Single substitutions in a minibinder against the flavin prenyltransferase UbiX

The target, UbiX, had the sequence: MKIIVAITGASGATIGAKIVEALHDKKIETHVIVSEGAKVVLKHETNNSEEVLNKIKKNASFFYTEKDLAAPIASGSFKTDGMIVAPCSMKTLAAIAHGYSDNLITRAADVCIKQKRKLVIVPRETPFSSIHLENMLKLSNQDVWIIPAVYGLFFKPKNADDIEYYIAGKVLEAFDIAHNLYKRWQA

The starting design, a 65-residue minibinder, had the sequence: GNHWTEEEYEAAYKIVYDFVKKNKKELDESDLFSEAHKLLKKNGLAKEYATAYNKAFAAVMKELQ

Here is the predicted structure of the unmutated complex.
Amino acid sequence: MKIIVAITGASGATIGAKIVEALHDKKIETHVIVSEGAKVVLKHETNNSEEVLNKIKKNASFFYTEKDLAAPIASGSFKTDGMIVAPCSMKTLAAIAHGYSDNLITRAADVCIKQKRKLVIVPRETPFSSIHLENMLKLSNQDVWIIPAVYGLFFKPKNADDIEYYIAGKVLEAFDIAHNLYKRWQA
Amino acid sequence: GNHWTEEEYEAAYKIVYDFVKKNKKELDESDLFSEAHKLLKKNGLAKEYATAYNKAFAAVMKELQ
């Protein structure tokens, strides 16, 4: 199984780090891109963004810059099992929704849509505008999974990490990957 | 770094070339890419960024086409 993971410039870039870590722990091959916007978010939201970024690189099977348009994941002939964009910024959402593929992240997502490969996005924004909602609907109509960074409290989270693991778990479930990142509801 | 020395590049290219030549009839491009890289990692030639490997792999695929 080969999965592309893009981490973009929305609050909760550490959600992407947790997804990469969880996939690494499952011995799943990952092709990871961290946008410049995501690096800015990590700098603002963590005490040591360099350490977080280094851990992402260590856990990745392959690591790319968003400017590496010659990367194999930019080609439809390079077979993958799909892509995750987590978090997905409103800029990246708009670009994907309209086929504006000017960097490796948006190009790899466009390849997934045209090749009918699974694409999961994790939008993080509040409030949503009608522009954001139209873009999400456009992608949903292309069978893109819209998994917003929205949480429940049924697993009784103690901190933000528990919430981020919940969102990471929902993403893994979209790929039918077994995990224990959060306690499931037992009704 | 992200860069091979000239000696590292020559060693990496040879490993990738020999692997692709042997396996290209049985493996698709994405599996060739993944499996050749595992050999580089085993030989201590994998870099933090995939950039150097991407270029070497593309060059090997073009030569063996």

The site comprised target strand residues K2, E29, H31 and F62 to Y64, helical residues K57 and P72, and loop residues including T65, D68 and S77 to K79. The binder met it with its second and third helices and the loop between them, where binder E48 formed a salt bridge with target K57. Binder A50 lay against target F62 and Y64 and made a backbone-to-backbone hydrogen bond with target F63.

Nothing was measured in the laboratory; all structures and effects on binding were predicted by a model. Each trial made one substitution in the template, meaning the best design up to that point.

The first trial was S30→R, in the binder's second helix. The serine packed against target K2, F78 and K79 and hydrogen-bonded to K2 and to the backbone of K79. The substitution was predicted to render the binder less potent at binding the target, and it was discarded. Arginine kept the packing and formed a salt bridge with target D81, but it lost the serine's hydrogen bonds and brought a positive charge close to K2. A long cationic side chain probably fitted poorly between the lysines.

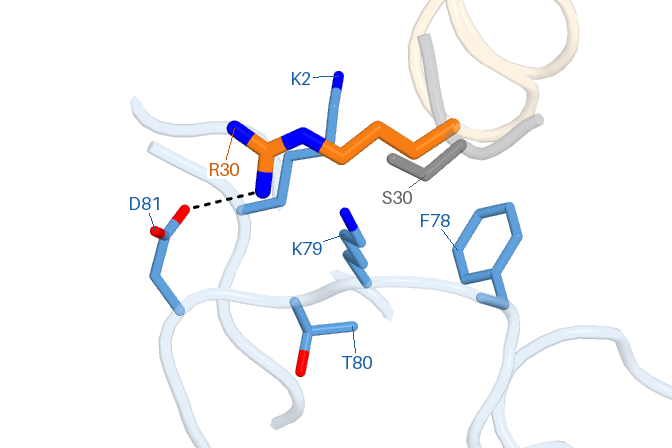
S30→R with target K2, F78, K79 and D81, showing the old side chain in gray, the new one in orange and the target's residues in blue. Throughout, dashed lines are the polar contacts of just the one model drawn; the text counts only contacts that most of the models share.

The next trial, N2→D, changed a loop residue near the binder's N terminus that had no stable contact with the target. Predicted binding by the variant resembled that of the template, which was retained. The aspartate made no lasting contact either, so its charge presumably lay too far away to matter.

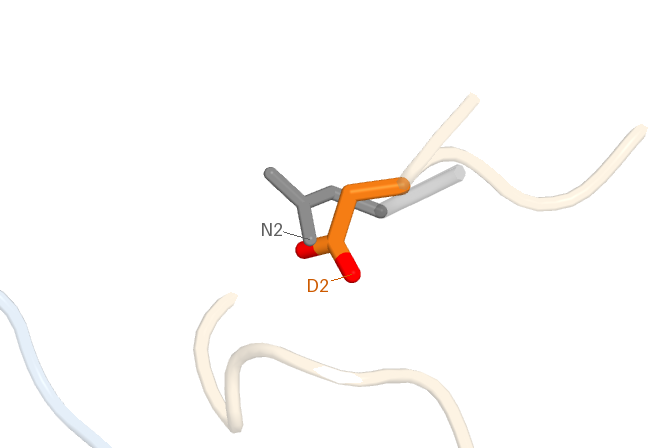
N2→D, with no target residue near enough to be drawn.

Y49→W altered the loop between the binder's second and third helices. The tyrosine hydrogen-bonded to target K57 and rested against K57, F63 and T65. The variant was computed to be a worse binder than the template and was set aside. Tryptophan preserved the packing and extended it to target Y64, but the hydrogen bond disappeared. Its ring has no oxygen to accept a bond from lysine, and the extra surface apparently did not compensate.

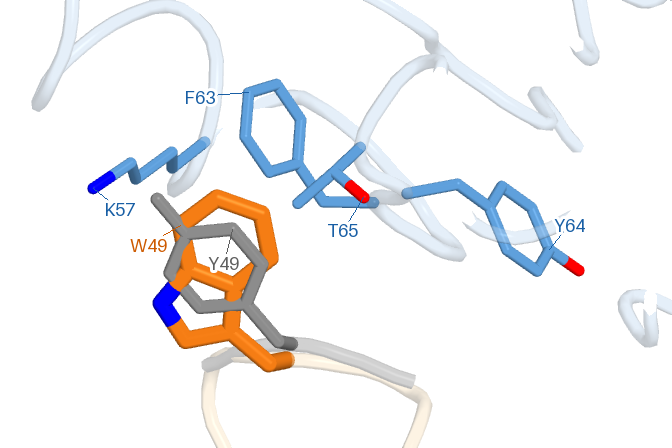
Y49→W with target K57, F63, Y64 and T65.

E63→K reversed a charge near the end of the binder's third helix, where the glutamate had no persistent target contact. The binder carrying it matched the template in predicted binding, and the template stood. The lysine also stayed clear of the target, which likely explained the indifference to charge.

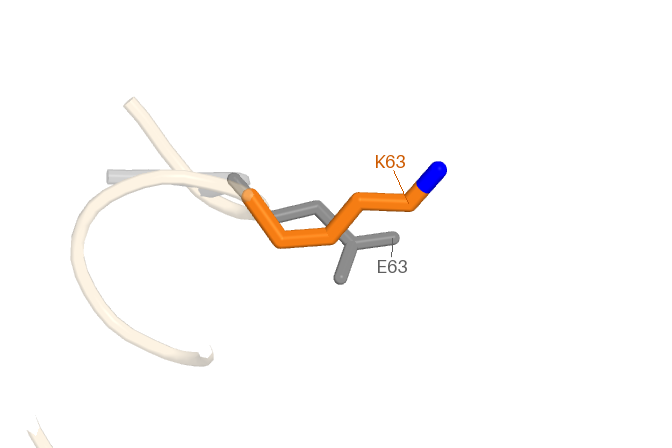
E63→K, with no target residue within drawing range.

H37→R replaced a histidine in the binder's second helix that lay against target F62. The predicted effect was much weaker binding, and the substitution was rejected. The model could no longer place the binder reliably, so no new contacts could be assigned. A compact ring may have covered the phenylalanine in a way that a long, flexible, charged chain could not.

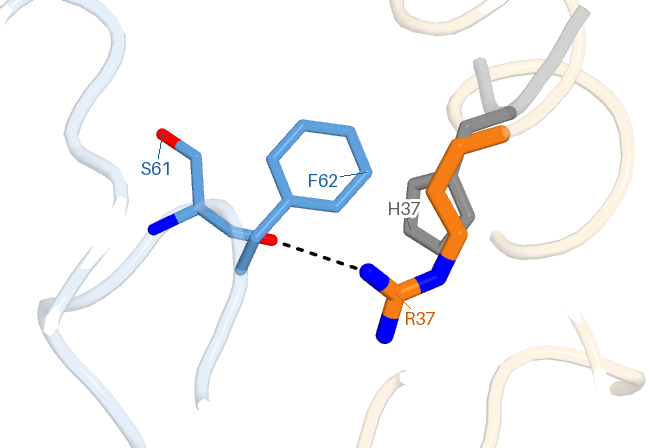
H37→R with target S61 and F62.

E29→Q removed a charge from the binder's second helix, where the glutamate only grazed target S77 and F78. It was predicted to leave the binder neither more nor less potent and was not adopted. Glutamine hydrogen-bonded to S77 and settled against F78. These contacts at the rim of the site seemed to add little, perhaps because water could satisfy the same polar groups.

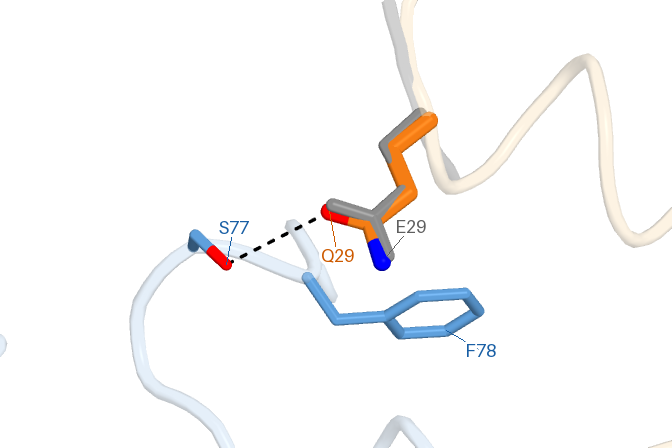
E29→Q with target S77 and F78.

F33→H changed a second-helix residue of the binder that nestled among target H31, F62, P72 and F78. Modelled binding by the variant resembled that of the template, which again remained in place. Histidine kept the contacts with F62, P72 and F78 but not H31, suggesting that a smaller flat ring could do much of the same work. The surrounding polar contacts also shifted. Among other changes, binder D28 gained a salt bridge with target K79 and binder S34 a hydrogen bond to target K2, while the links from binder D31 to K2 and from binder N54 to target D68 were lost.

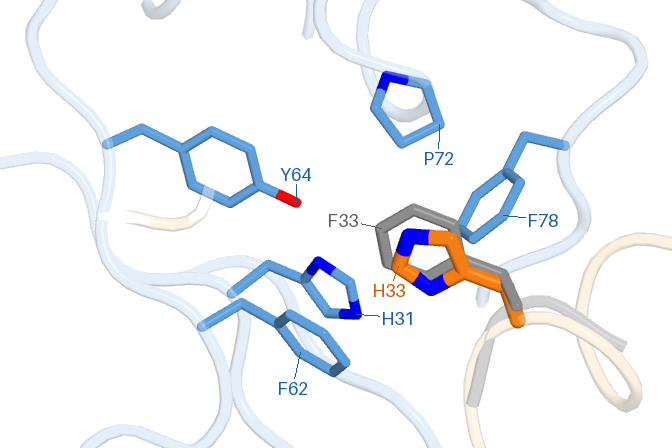
F33→H with target H31, F62, P72 and F78.

W4→Y exchanged aromatic residues in the binder's N-terminal loop, where the tryptophan had no regular contact with the target. The variant was predicted to be a better binder and became the new template. The tyrosine made no stable contact either, and the only change noted at the interface was the loss of the hydrogen bond from binder S30 to target K2. The contacts therefore did not explain the gain.

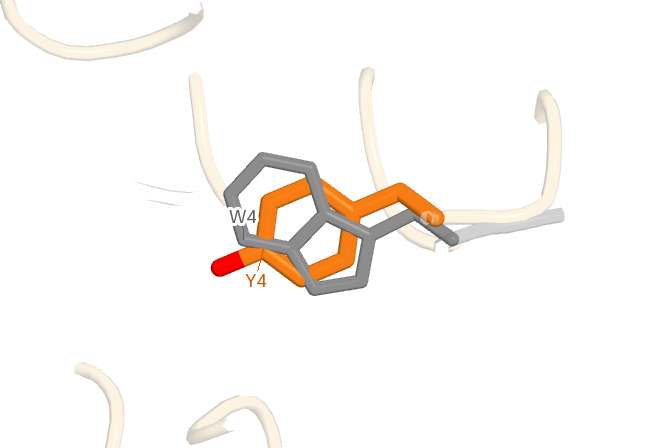
W4→Y, with no target residue close enough to appear.

On the Y4 template, D31→A shortened an aspartate in the binder's second helix that formed a salt bridge with target K2. The resulting binder fell far short of the template in predicted binding and was dropped. No dependable bound arrangement emerged. Alanine offers neither charge nor reach, so the lysine had probably lost an important partner.

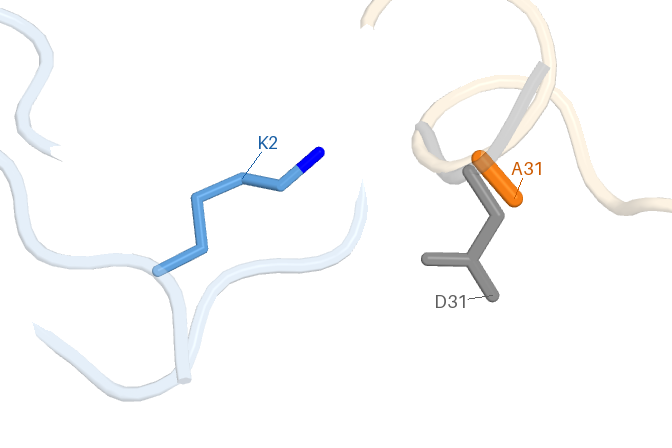
D31→A with target K2.

S30→Y returned to the binder serine that sat against target K2, F78 and K79 and still hydrogen-bonded to the K79 backbone. The expected effect was a large weakening of binding, and the template was kept. The position of the variant on the target was left uncertain. Taken with the arginine result, this suggested that the space suited a small side chain, and that a hydroxyl on a bulky ring could not stand in for that of serine.

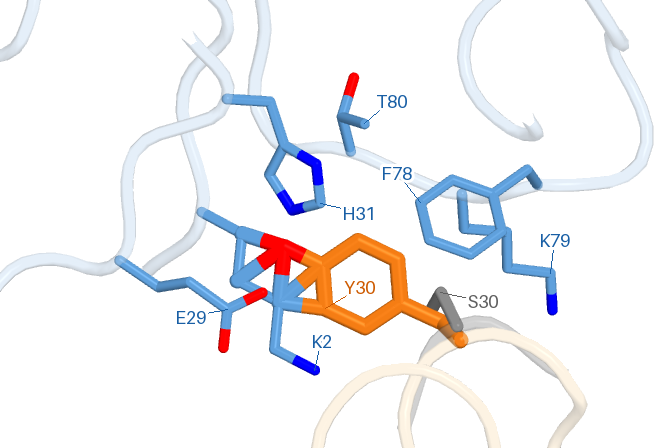
S30→Y with target K2, E29, H31, F78 and K79.

Y53→F removed the hydroxyl from a tyrosine in the binder's third helix that leaned on target F62. It was predicted to render the binder far less potent and was not kept. The phenylalanine held no consistent contact with the target. The hydroxyl may have helped to position the ring, but it had shown no hydrogen bond to the target, and the size of the loss was not fully explained.

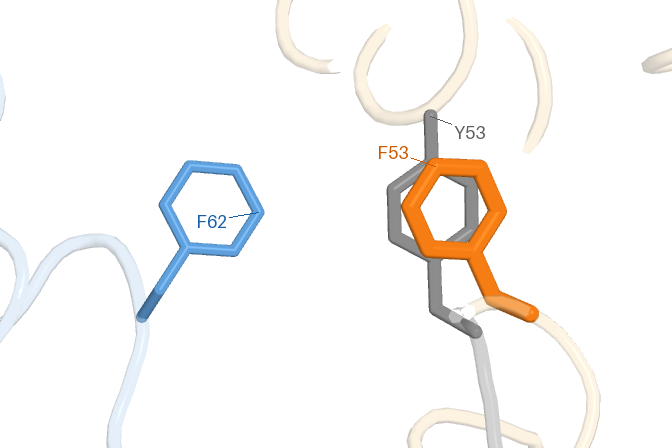
Y53→F with target F62.

D31→L placed a hydrophobic side chain at the binder position that paired with target K2. Computed binding by the variant trailed that of the template, and it too was discarded. Leucine merely brushed the lysine. Binder S30 and S34 gained hydrogen bonds to K2, although S30 ceased to pack against it. These bonds may have made the loss milder than with alanine, but both results pointed to a need for the negative charge.

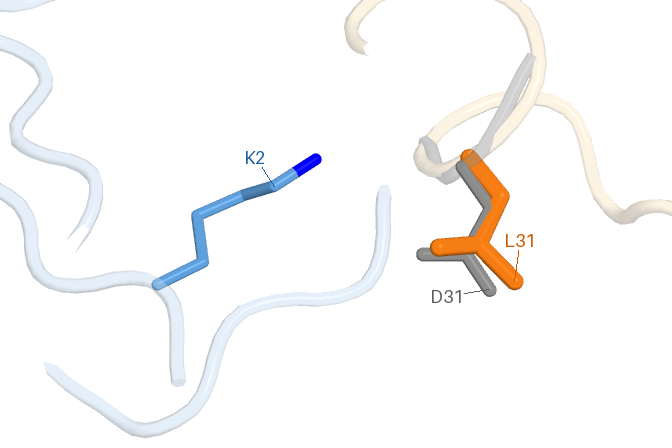
D31→L with target K2.

Y49→E put an acid in place of the binder tyrosine that hydrogen-bonded to target K57 and contacted K57, F63 and T65. The variant was modelled to be about as good a binder as the template and did not replace it. Glutamate formed a salt bridge with K57 and packed only against F63. The charge pair plausibly made up for the lost ring surface, supplying the partner for lysine that tryptophan had lacked.

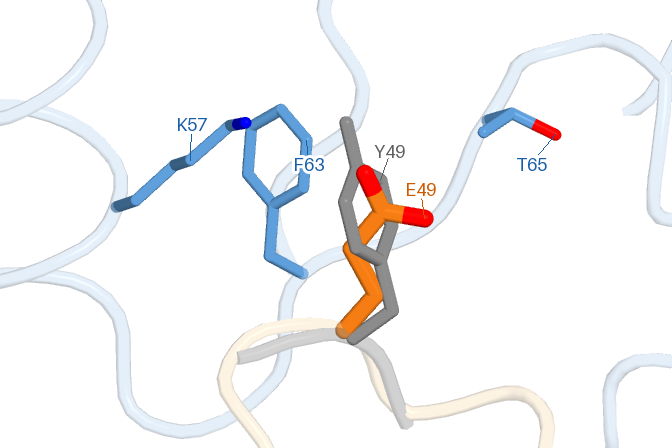
Y49→E with target K57, F63 and T65.

S34→N enlarged a serine in the binder's second helix that hydrogen-bonded to target E29. This binder greatly underperformed the template in predicted binding and was abandoned. The model did not settle on a trustworthy complex. Asparagine can also donate hydrogen bonds, so its greater size and different geometry were the likelier problem.

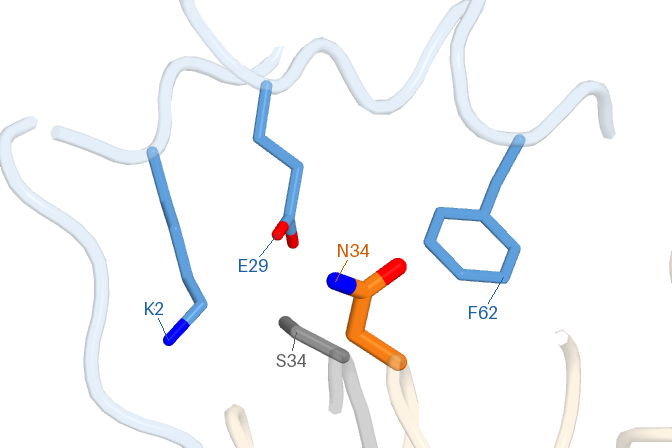
S34→N with target K2, E29 and F62.

F33→L put an aliphatic side chain where the binder's phenylalanine met target H31, F62, P72 and F78. The computed effect was far weaker binding, so phenylalanine stayed. The variant could not be docked with any certainty. Since polar histidine had been tolerated and hydrophobic leucine was not, this pocket appeared to favor a flat aromatic ring over hydrophobicity alone.

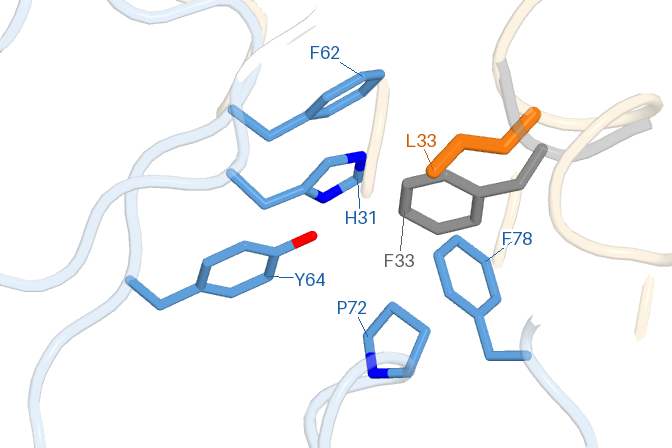
F33→L with target H31, F62, P72 and F78.

Y49→V introduced a short, branched side chain in place of the binder tyrosine that bonded to target K57 and lay along F63 and T65. It was predicted to render the binder much less potent and was rejected. Valine touched only F63. The series now suggested an order: a polar link to K57 preserved predicted binding, broad packing without that link weakened it, and losing both cost the most.

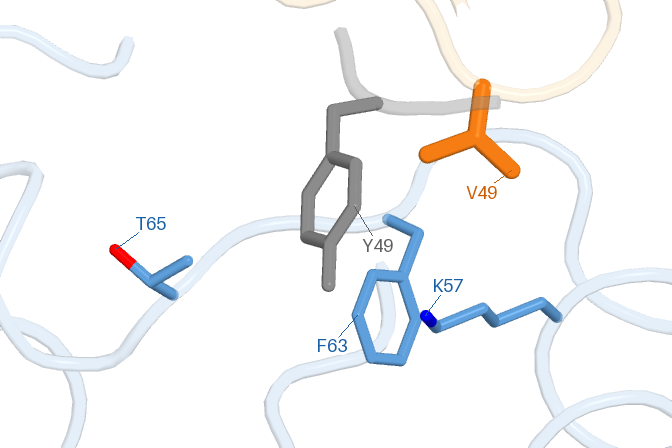
Y49→V with target K57, F63 and T65.

N54→S shortened a residue in the binder's third helix. The asparagine had hydrogen-bonded to target D68 in the starting design, but in the current template it only skimmed target A71 and P72. Predicted binding by the variant surpassed that of the template, and the substitution was kept. Serine made just slight contact with target Y64 and P72. A smaller residue may have let the helix seat more comfortably, though these faint contacts did not establish a cause.

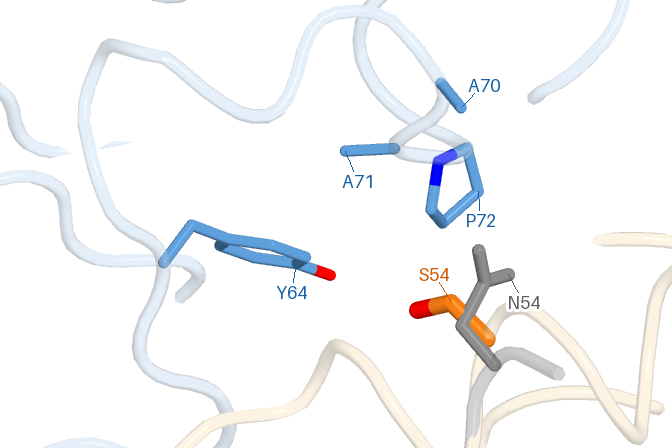
N54→S with target Y64, A70, A71 and P72.

The best design overall carried W4→Y and N54→S and had the sequence: GNHYTEEEYEAAYKIVYDFVKKNKKELDESDLFSEAHKLLKKNGLAKEYATAYSKAFAAVMKELQ

It was predicted to bind far better than the starting design, and its interface was modelled with confidence. Most of the original contacts persisted. In addition, binder E29 hydrogen-bonded to target S77 and lay against F78, binder Y49 reached target Y64, and binder T51 hydrogen-bonded to target D68.

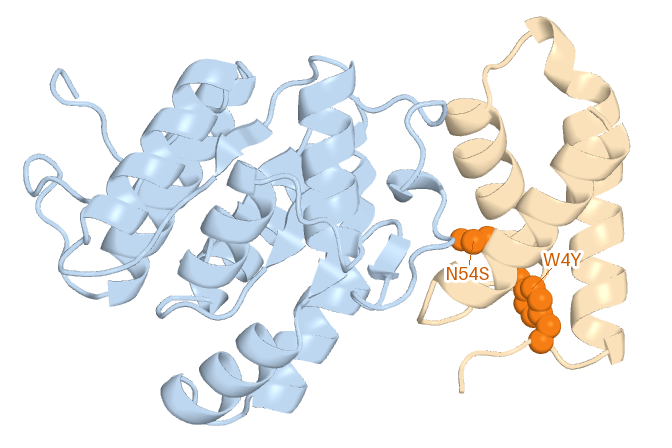
The final complex, with the target in pale blue, the binder in pale orange and the side chains that differ from the start as orange spheres.

For this target, the predictions favored aromatic rings around target F62: phenylalanine or histidine at binder position 33, histidine at 37 and tyrosine at 53. They favored partners for the target lysines, with aspartate at binder position 31 for K2 and tyrosine or glutamate at 49 for K57. Small serines were preferred at binder position 30, beside the target K79 backbone, at 34, facing target E29, and at 54, near target P72. Binder E48 and A50 also contributed contacts but were never varied. Binder positions 2, 29 and 63 tolerated the charge changes tried, and tyrosine was favored at 4 for reasons the interface did not reveal. The changes to avoid, by these predictions, were larger side chains at 30 or 34, leucine at 33, arginine at 37, loss of the hydroxyl at 53, and nonpolar replacements at 31 or 49.